Engineer: How does a small helical binder grip a surface where charged side chains sit among exposed aromatic rings and leucines? It has to cover the greasy parts without stranding a charge away from water. Our target is an ASCH domain-containing protein from Chloroflexota.

The target sequence is: MSRTKVLWVREPALQAILSGRKRVEVRVGYPNIRRLQRGDVLLLNERYPYRIRDIRVYPSHEALLAHEDPHTIAPHLRPEEVLPALRALYPPEKEALGVYALEIEPIEPSTNSQTDEATQ

The starting minibinder, 68 residues long, is: SEEEEAAEFEEFEREFREARRALERRIAAARAAGVTEEEIEEDDDLSLPEVLQQMREHLLLDFILFRR

Predicted complex (target, then binder):
Amino acid sequence: MSRTKVLWVREPALQAILSGRKRVEVRVGYPNIRRLQRGDVLLLNERYPYRIRDIRVYPSHEALLAHEDPHTIAPHLRPEEVLPALRALYPPEKEALGVYALEIEPIEPSTNSQTDEATQ
Amino acid sequence: SEEEEAAEFEEFEREFREARRALERRIAAARAAGVTEEEIEEDDDLSLPEVLQQMREHLLLDFILFRR
């Protein structure tokens, strides 16, 4: 059974997500992040539902960026700027929780159907 | 410029206040639905001090990642 979790992002991040440029959200493994599963819905800013398409977990932000495209995380930064920005906020004890790459996709009304499969 | 930085900081503060109010509404709804205070405090999506800290952390990260 999928769940819906409200996550809050800043407006510029939201605009990057809504435009499709940002497709990966990076979090550390607090319990409410660790419980997320593929198929769960992130209700961004209580307004925009996005499905978790995949979850990839890394031991550090360096490891995450060795495998993820930084353009999908922060598309307006040069790739070399992304790691220092992530590390500026998260000391090693926060990284020890696990660094989560949440790959998301929009839940859109299509010409075929509503987005009922996202939640019940 | 200083005006742009002040405007960006004010918007950050507004966004955090909005997120906090949304969480408070969700907690109030849980109480109205009969969720006990112990259950709210133990819920890692509703525990006010912990969720606020995580929200501020995430919004600050977005502030850093999306400044330029």

Analyst: This binder meets the target through its first helix, its third helix and a loop. All the structures and outcomes here are computed, not measured in an experiment.

Engineer: What does F12Q+F63V do to the starting design?

Analyst: Predicted binding is weaker. Both binder phenylalanines lie against target Arg10. Gln12 keeps that contact, but Val63 hardly reaches it. Arginine's long side chain may favor nonpolar cover, though the effects of the two swaps can't be separated.

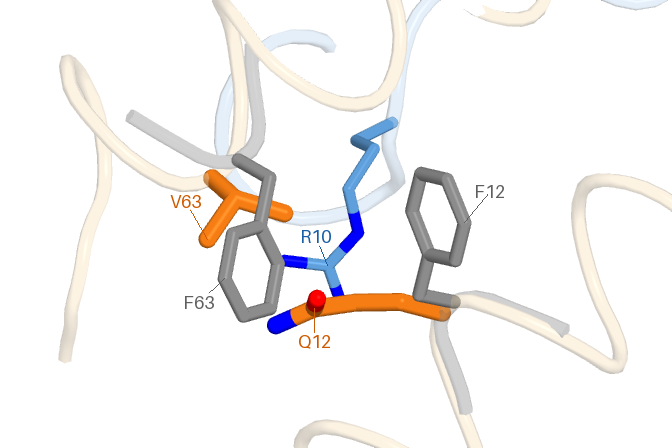
F12Q+F63V beside target Arg10, with old side chains in gray, new ones in orange and target residues in blue. Only one of the repeated predictions is pictured each time, with dashes for its possible hydrogen bonds; the text goes by what most predictions agree on, which may be fewer bonds.

Engineer: And D45N, in the loop?

Analyst: Computed binding goes down. Binder Asp45 forms salt bridges with target Lys5 and Arg35 and a hydrogen bond to Asn32. Neutral Asn45 bonds instead to the target backbone at Thr4 and Val6, and the loop shifts. Those new bonds apparently don't repay the lost charge pairing.

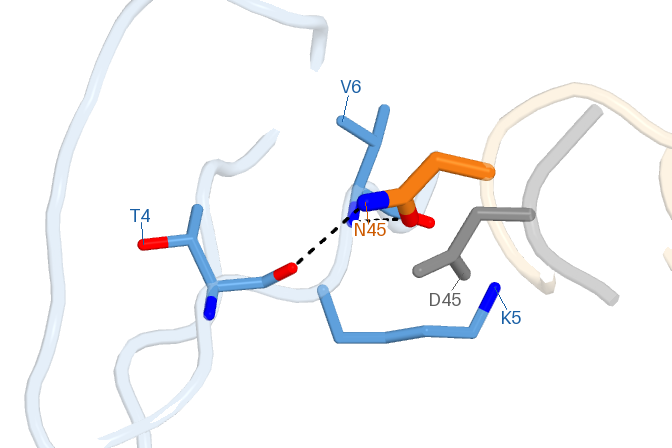
D45N near target Thr4, Lys5 and Val6, with the old binder laid onto the new pose.

Engineer: What about A19S?

Analyst: That variant is expected to be a much weaker binder. Binder Ala19 rests against target Trp8. With serine there is no reliable model of the complex, so I can only infer that a hydroxyl is costly to bury against that ring.

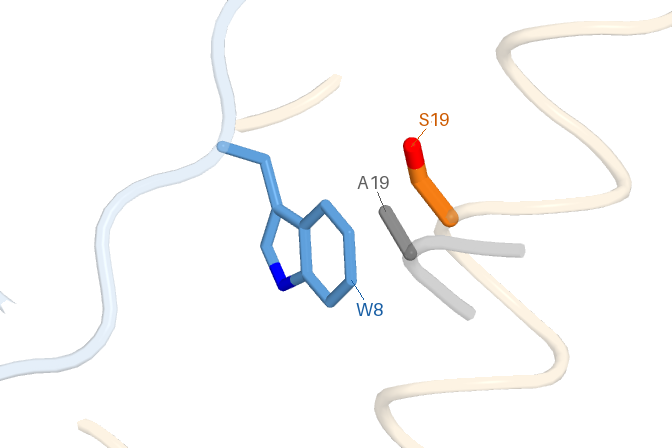
A19S beside target Trp8.

Engineer: How does L65E fare?

Analyst: It is predicted to be very damaging. Binder Leu65, on the third helix, nestles among target Ala74, Ala85 and Leu86. The variant can't be placed with confidence, but a carboxylate there would probably shed water without gaining a countercharge.

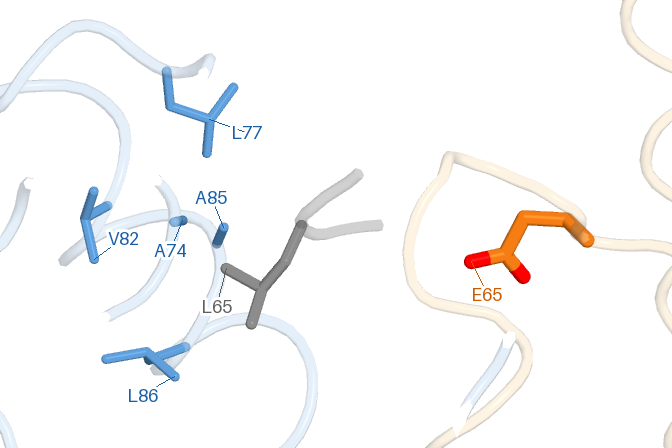
L65E laid onto the earlier design's pose, with target Ala74, Leu77, Val82, Ala85 and Leu86.

Engineer: Back in the loop, what happens with D44S?

Analyst: The modelled interaction gets weaker. Binder Asp44 sits against target Pro31 and Asn32, bonds to Asn32 through its backbone, and pairs with Arg35. Serine only grazes these residues, which suggests the loop needs a closer hold on this patch.

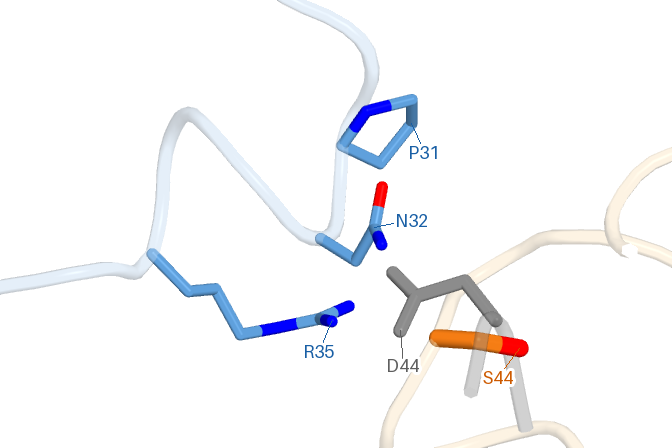
D44S with target Pro31, Asn32 and Arg35.

Engineer: And two methionines, A19M+D44M?

Analyst: Predicted binding is weaker. Binder Met19 still touches target Trp8, but neighboring binder Glu18 loses contact with the ring. Met44 gives up the salt bridge to target Arg35 and merely brushes Lys5 and Asn32. Either swap could be responsible.

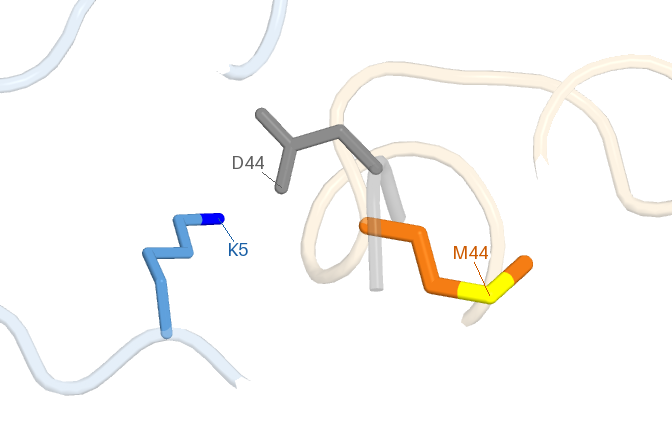
D44M near target Lys5, with the old binder laid onto the new pose.

Engineer: What comes of Q54L?

Analyst: Computed binding goes down sharply. Binder Gln54 lies along target Tyr30 and hydrogen-bonds to Asn32. Leucine's side chain cannot make that bond, which may contribute, but there is no dependable structure to show what happens.

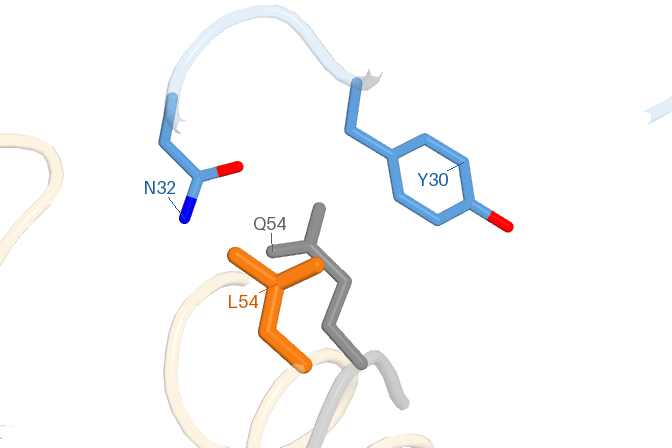
Q54L with target Tyr30 and Asn32.

Engineer: What does F12M do?

Analyst: Predicted binding is stronger, making this the best design so far. Binder Met12 leans on target Arg10 as phenylalanine did, and binder His58 gains a hydrogen bond to target Glu25. A flexible nonpolar chain may fit the arginine better, though the contacts at position 12 don't explain the gain.

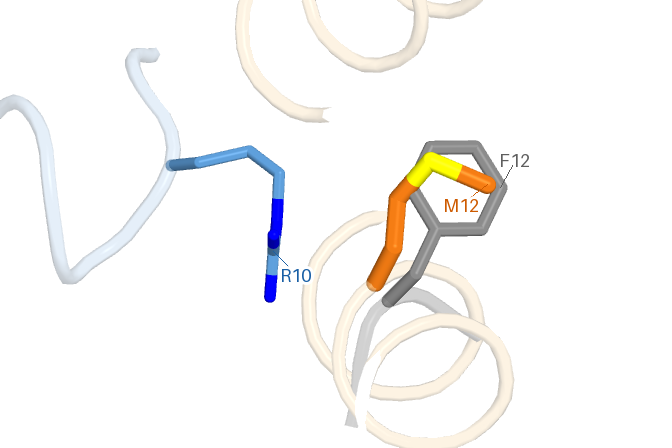
F12M beside target Arg10.

Engineer: With Met12 carried forward, what about R68E?

Analyst: Computed binding is essentially unchanged, so Arg68 stays. Neither side chain makes lasting contact with the target from the binder's tail, which is probably why reversing the charge matters so little.

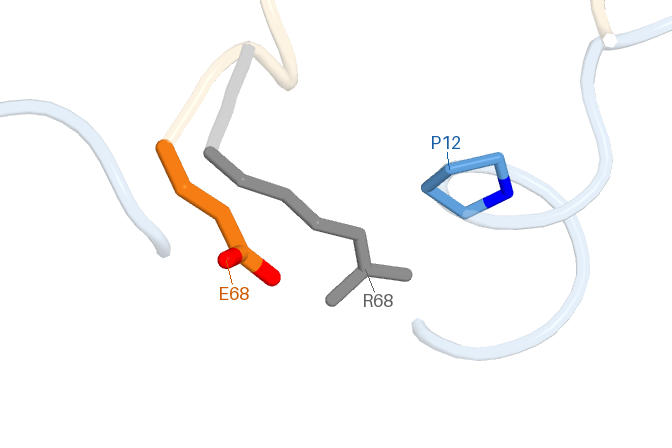
R68E with target Pro12.

Engineer: And R26H, on the first helix?

Analyst: It is predicted to be damaging. In the best design so far, binder Arg26 touches target Val6 and forms a salt bridge with Glu46. Histidine, shorter and mostly neutral, holds neither. The binder's loop also rearranges, with Asp44 losing its hold, so the cost may extend beyond the swapped residue.

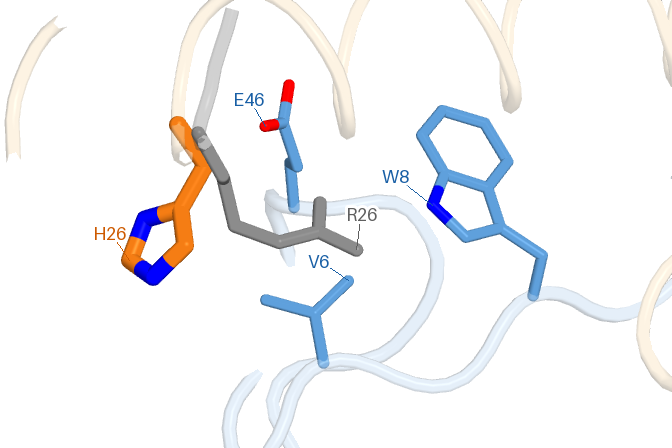
R26H with target Val6, Trp8 and Glu46.

Engineer: How about an aromatic ring at position 54, Q54F?

Analyst: The modelled interaction gets weaker. Binder Phe54 still meets target Tyr30, but the hydrogen bond to target Asn32 disappears, as does the one from binder Asp44's backbone. Together with the leucine result, this suggests that nonpolar contact alone isn't enough here.

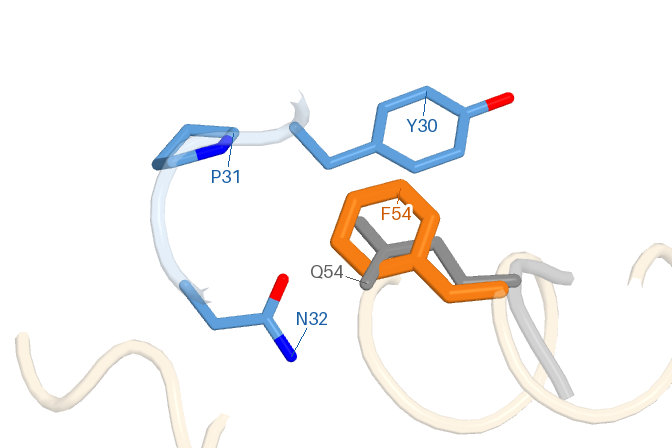
Q54F with target Tyr30, Pro31 and Asn32.

Engineer: What happens with Q54E+H58Q?

Analyst: The pair is predicted to be tolerated, with no clear gain, and isn't kept. Binder Glu54 preserves the contact with target Tyr30 and the bond to Asn32. Binder Gln58 still bonds to target Arg27, and trades histidine's bond to Glu25 for bonds to Tyr90 and the Val26 backbone. Both positions seem able to accept another hydrogen-bonding side chain.

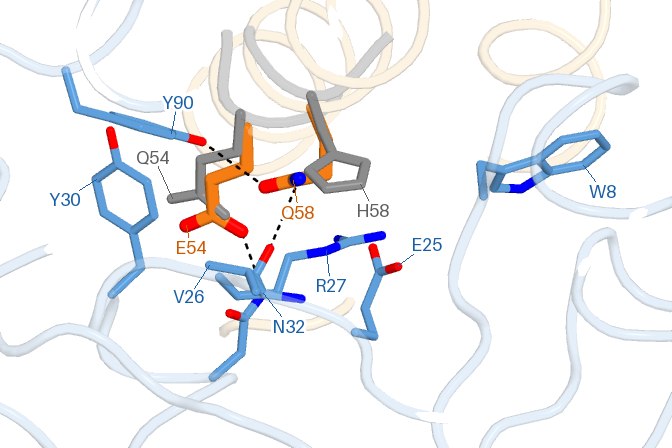
Q54E+H58Q with target Trp8, Glu25, Val26, Arg27, Tyr30, Asn32 and Tyr90.

Engineer: And H58N alone?

Analyst: Computed binding goes up, and Asn58 joins Met12 in the best design so far. It keeps the contact and hydrogen bond with target Arg27 while dropping the bond to Glu25. Elsewhere, binder Glu8 gains a salt bridge to target Arg10, and binder Asp62 touches target Ala13. A smaller polar residue may let the helices settle better, but the local contacts alone don't account for it.

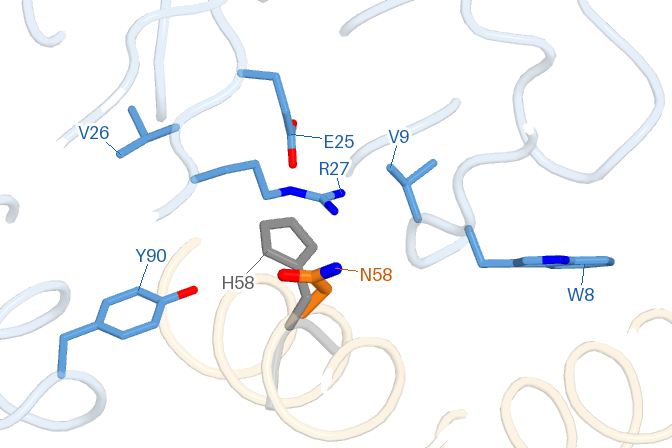
H58N with target Trp8, Val9, Glu25, Val26, Arg27 and Tyr90.

Engineer: From there, what does D44T+F63T do?

Analyst: That variant is expected to be a weaker binder. Binder Thr44 scarcely reaches target Asn32 and lacks the salt bridge to Arg35. Binder Thr63 hydrogen-bonds to target Arg10 in place of the ring's broad contact. Lost packing at either site could be the cause.

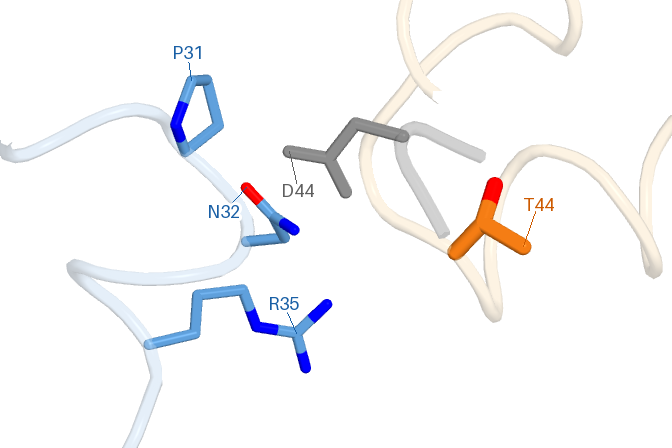
D44T with target Pro31, Asn32 and Arg35.

Engineer: What about E15D+A22L?

Analyst: Predicted binding is far weaker. Binder Glu15 lies against target Arg10, pairs with its charge and bonds to the Glu11 backbone. Aspartate has the same charge but is one carbon shorter, and hardly touches either. Binder Leu22 keeps alanine's contact with target Trp8 and adds Glu46. Lost reach is a plausible cause, although leucine's bulk may also contribute.

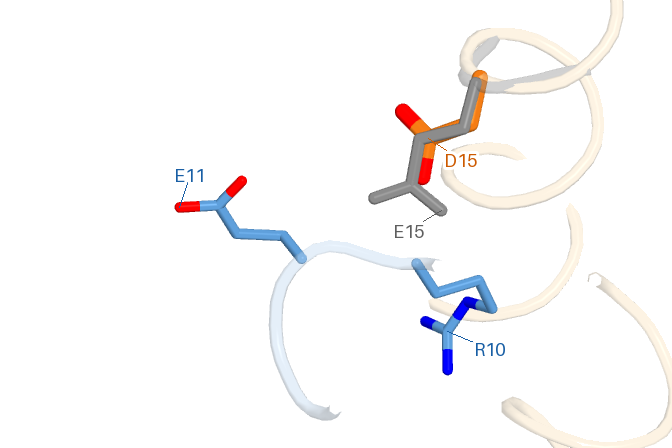
E15D with target Arg10 and Glu11.

Engineer: How does D45E+R68K compare?

Analyst: The modelled interaction stays about level, and neither swap is carried forward. Binder Glu45 keeps the salt bridge to target Arg35 and picks up Pro31, while letting go of Lys5 and Asn32. Binder Lys68, like arginine, finds no stable partner. Given the asparagine result, negative charge at position 45 seems to matter more than length.

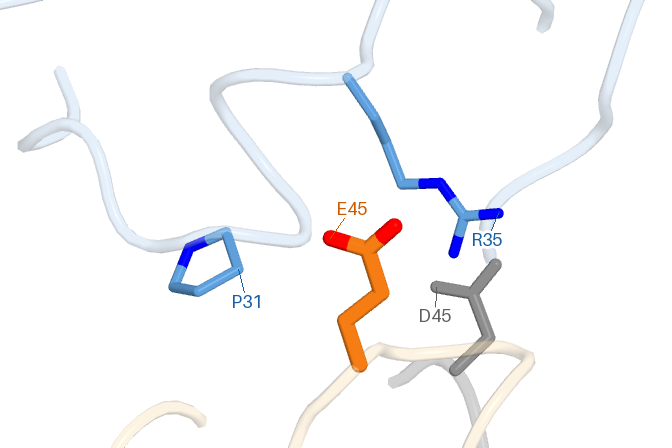
D45E near target Pro31 and Arg35, with the old binder laid onto the new pose.

Engineer: And E15R?

Analyst: It is predicted to be severely damaging, and no trustworthy bound arrangement emerges. The swap replaces the binder's acidic partner for target Arg10 with another positive charge, so attraction presumably turns into repulsion.

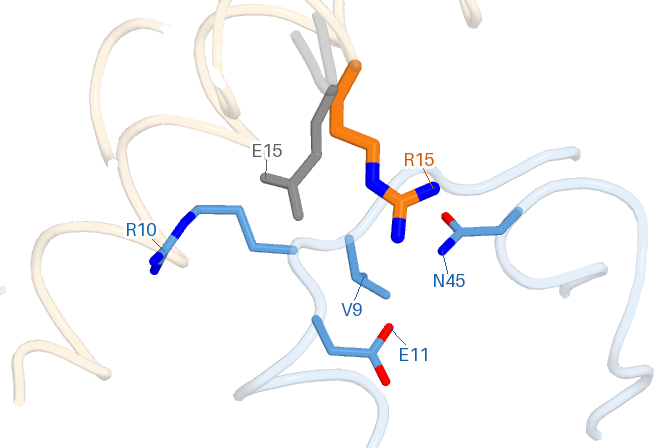
E15R with target Val9, Arg10, Glu11 and Asn45.

Engineer: What does E8D+D44P do?

Analyst: The pair is predicted to be advantageous, and both swaps are kept. Binder Asp8 retains glutamate's salt bridge and backbone hydrogen bond with target Arg10. Binder Pro44 fits against target Pro31, Asn32 and Arg35 and keeps the backbone bond to Asn32, while binder Asp43 takes over the salt bridge to Arg35. Binder Asn58 also gains a bond to target Tyr90. Proline may stiffen the loop in a useful shape, but neither swap appears alone, so the credit can't be assigned.

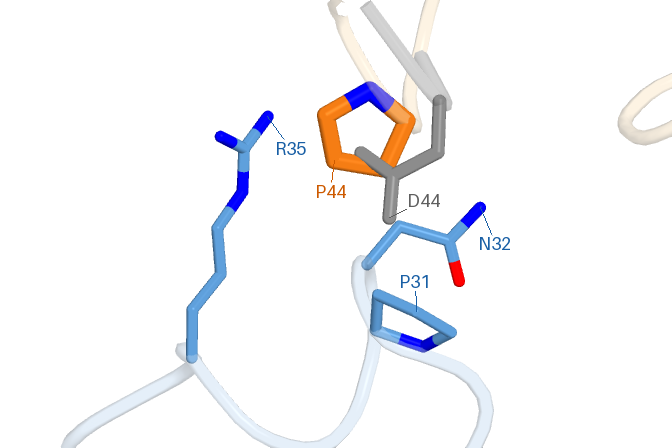
D44P with target Pro31, Asn32 and Arg35.

Engineer: Which design comes out best overall?

Analyst: The one carrying E8D+F12M+D44P+H58N. It is expected to be a much stronger binder than the starting design, and its interface is modelled with confidence.

Its sequence is: SEEEEAADFEEMEREFREARRALERRIAAARAAGVTEEEIEEDPDLSLPEVLQQMRENLLLDFILFRR

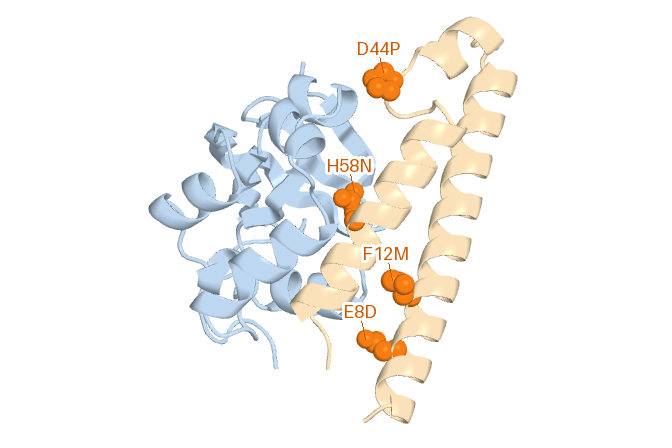
The whole final complex, with the target in pale blue, the binder in pale orange and side chains that differ from the start as orange spheres.

Engineer: So what does this target want from a binder?

Analyst: The predictions favor surrounding target Arg10 with both acids and nonpolar cover. On the binder, that means a full-length glutamate at 15, an acid at 8, methionine at 12 and probably phenylalanine at 63. Alanine at 19 suits target Trp8, and arginine at 26 reaches target Glu46.

In the binder's loop, they favor an acid at 45 facing target Arg35, and a residue at 44 that stays close to target Asn32, as aspartate and proline do. On the third helix, they favor a hydrogen-bonding side chain at 54 and a compact amide at 58 beside target Arg27. Binder Leu60, Leu61, Ile64, Leu65 and Phe66 cover the largely nonpolar surface around target Ala74 and Leu89, though only Leu65 is probed by a swap.

The changes to avoid in the binder, according to the predictions, are serine at 19, glutamate at 65, purely nonpolar side chains at 54, loss of charge at 26 or 45, and reversing or probably shortening Glu15. Position 68 appears to accept either charge.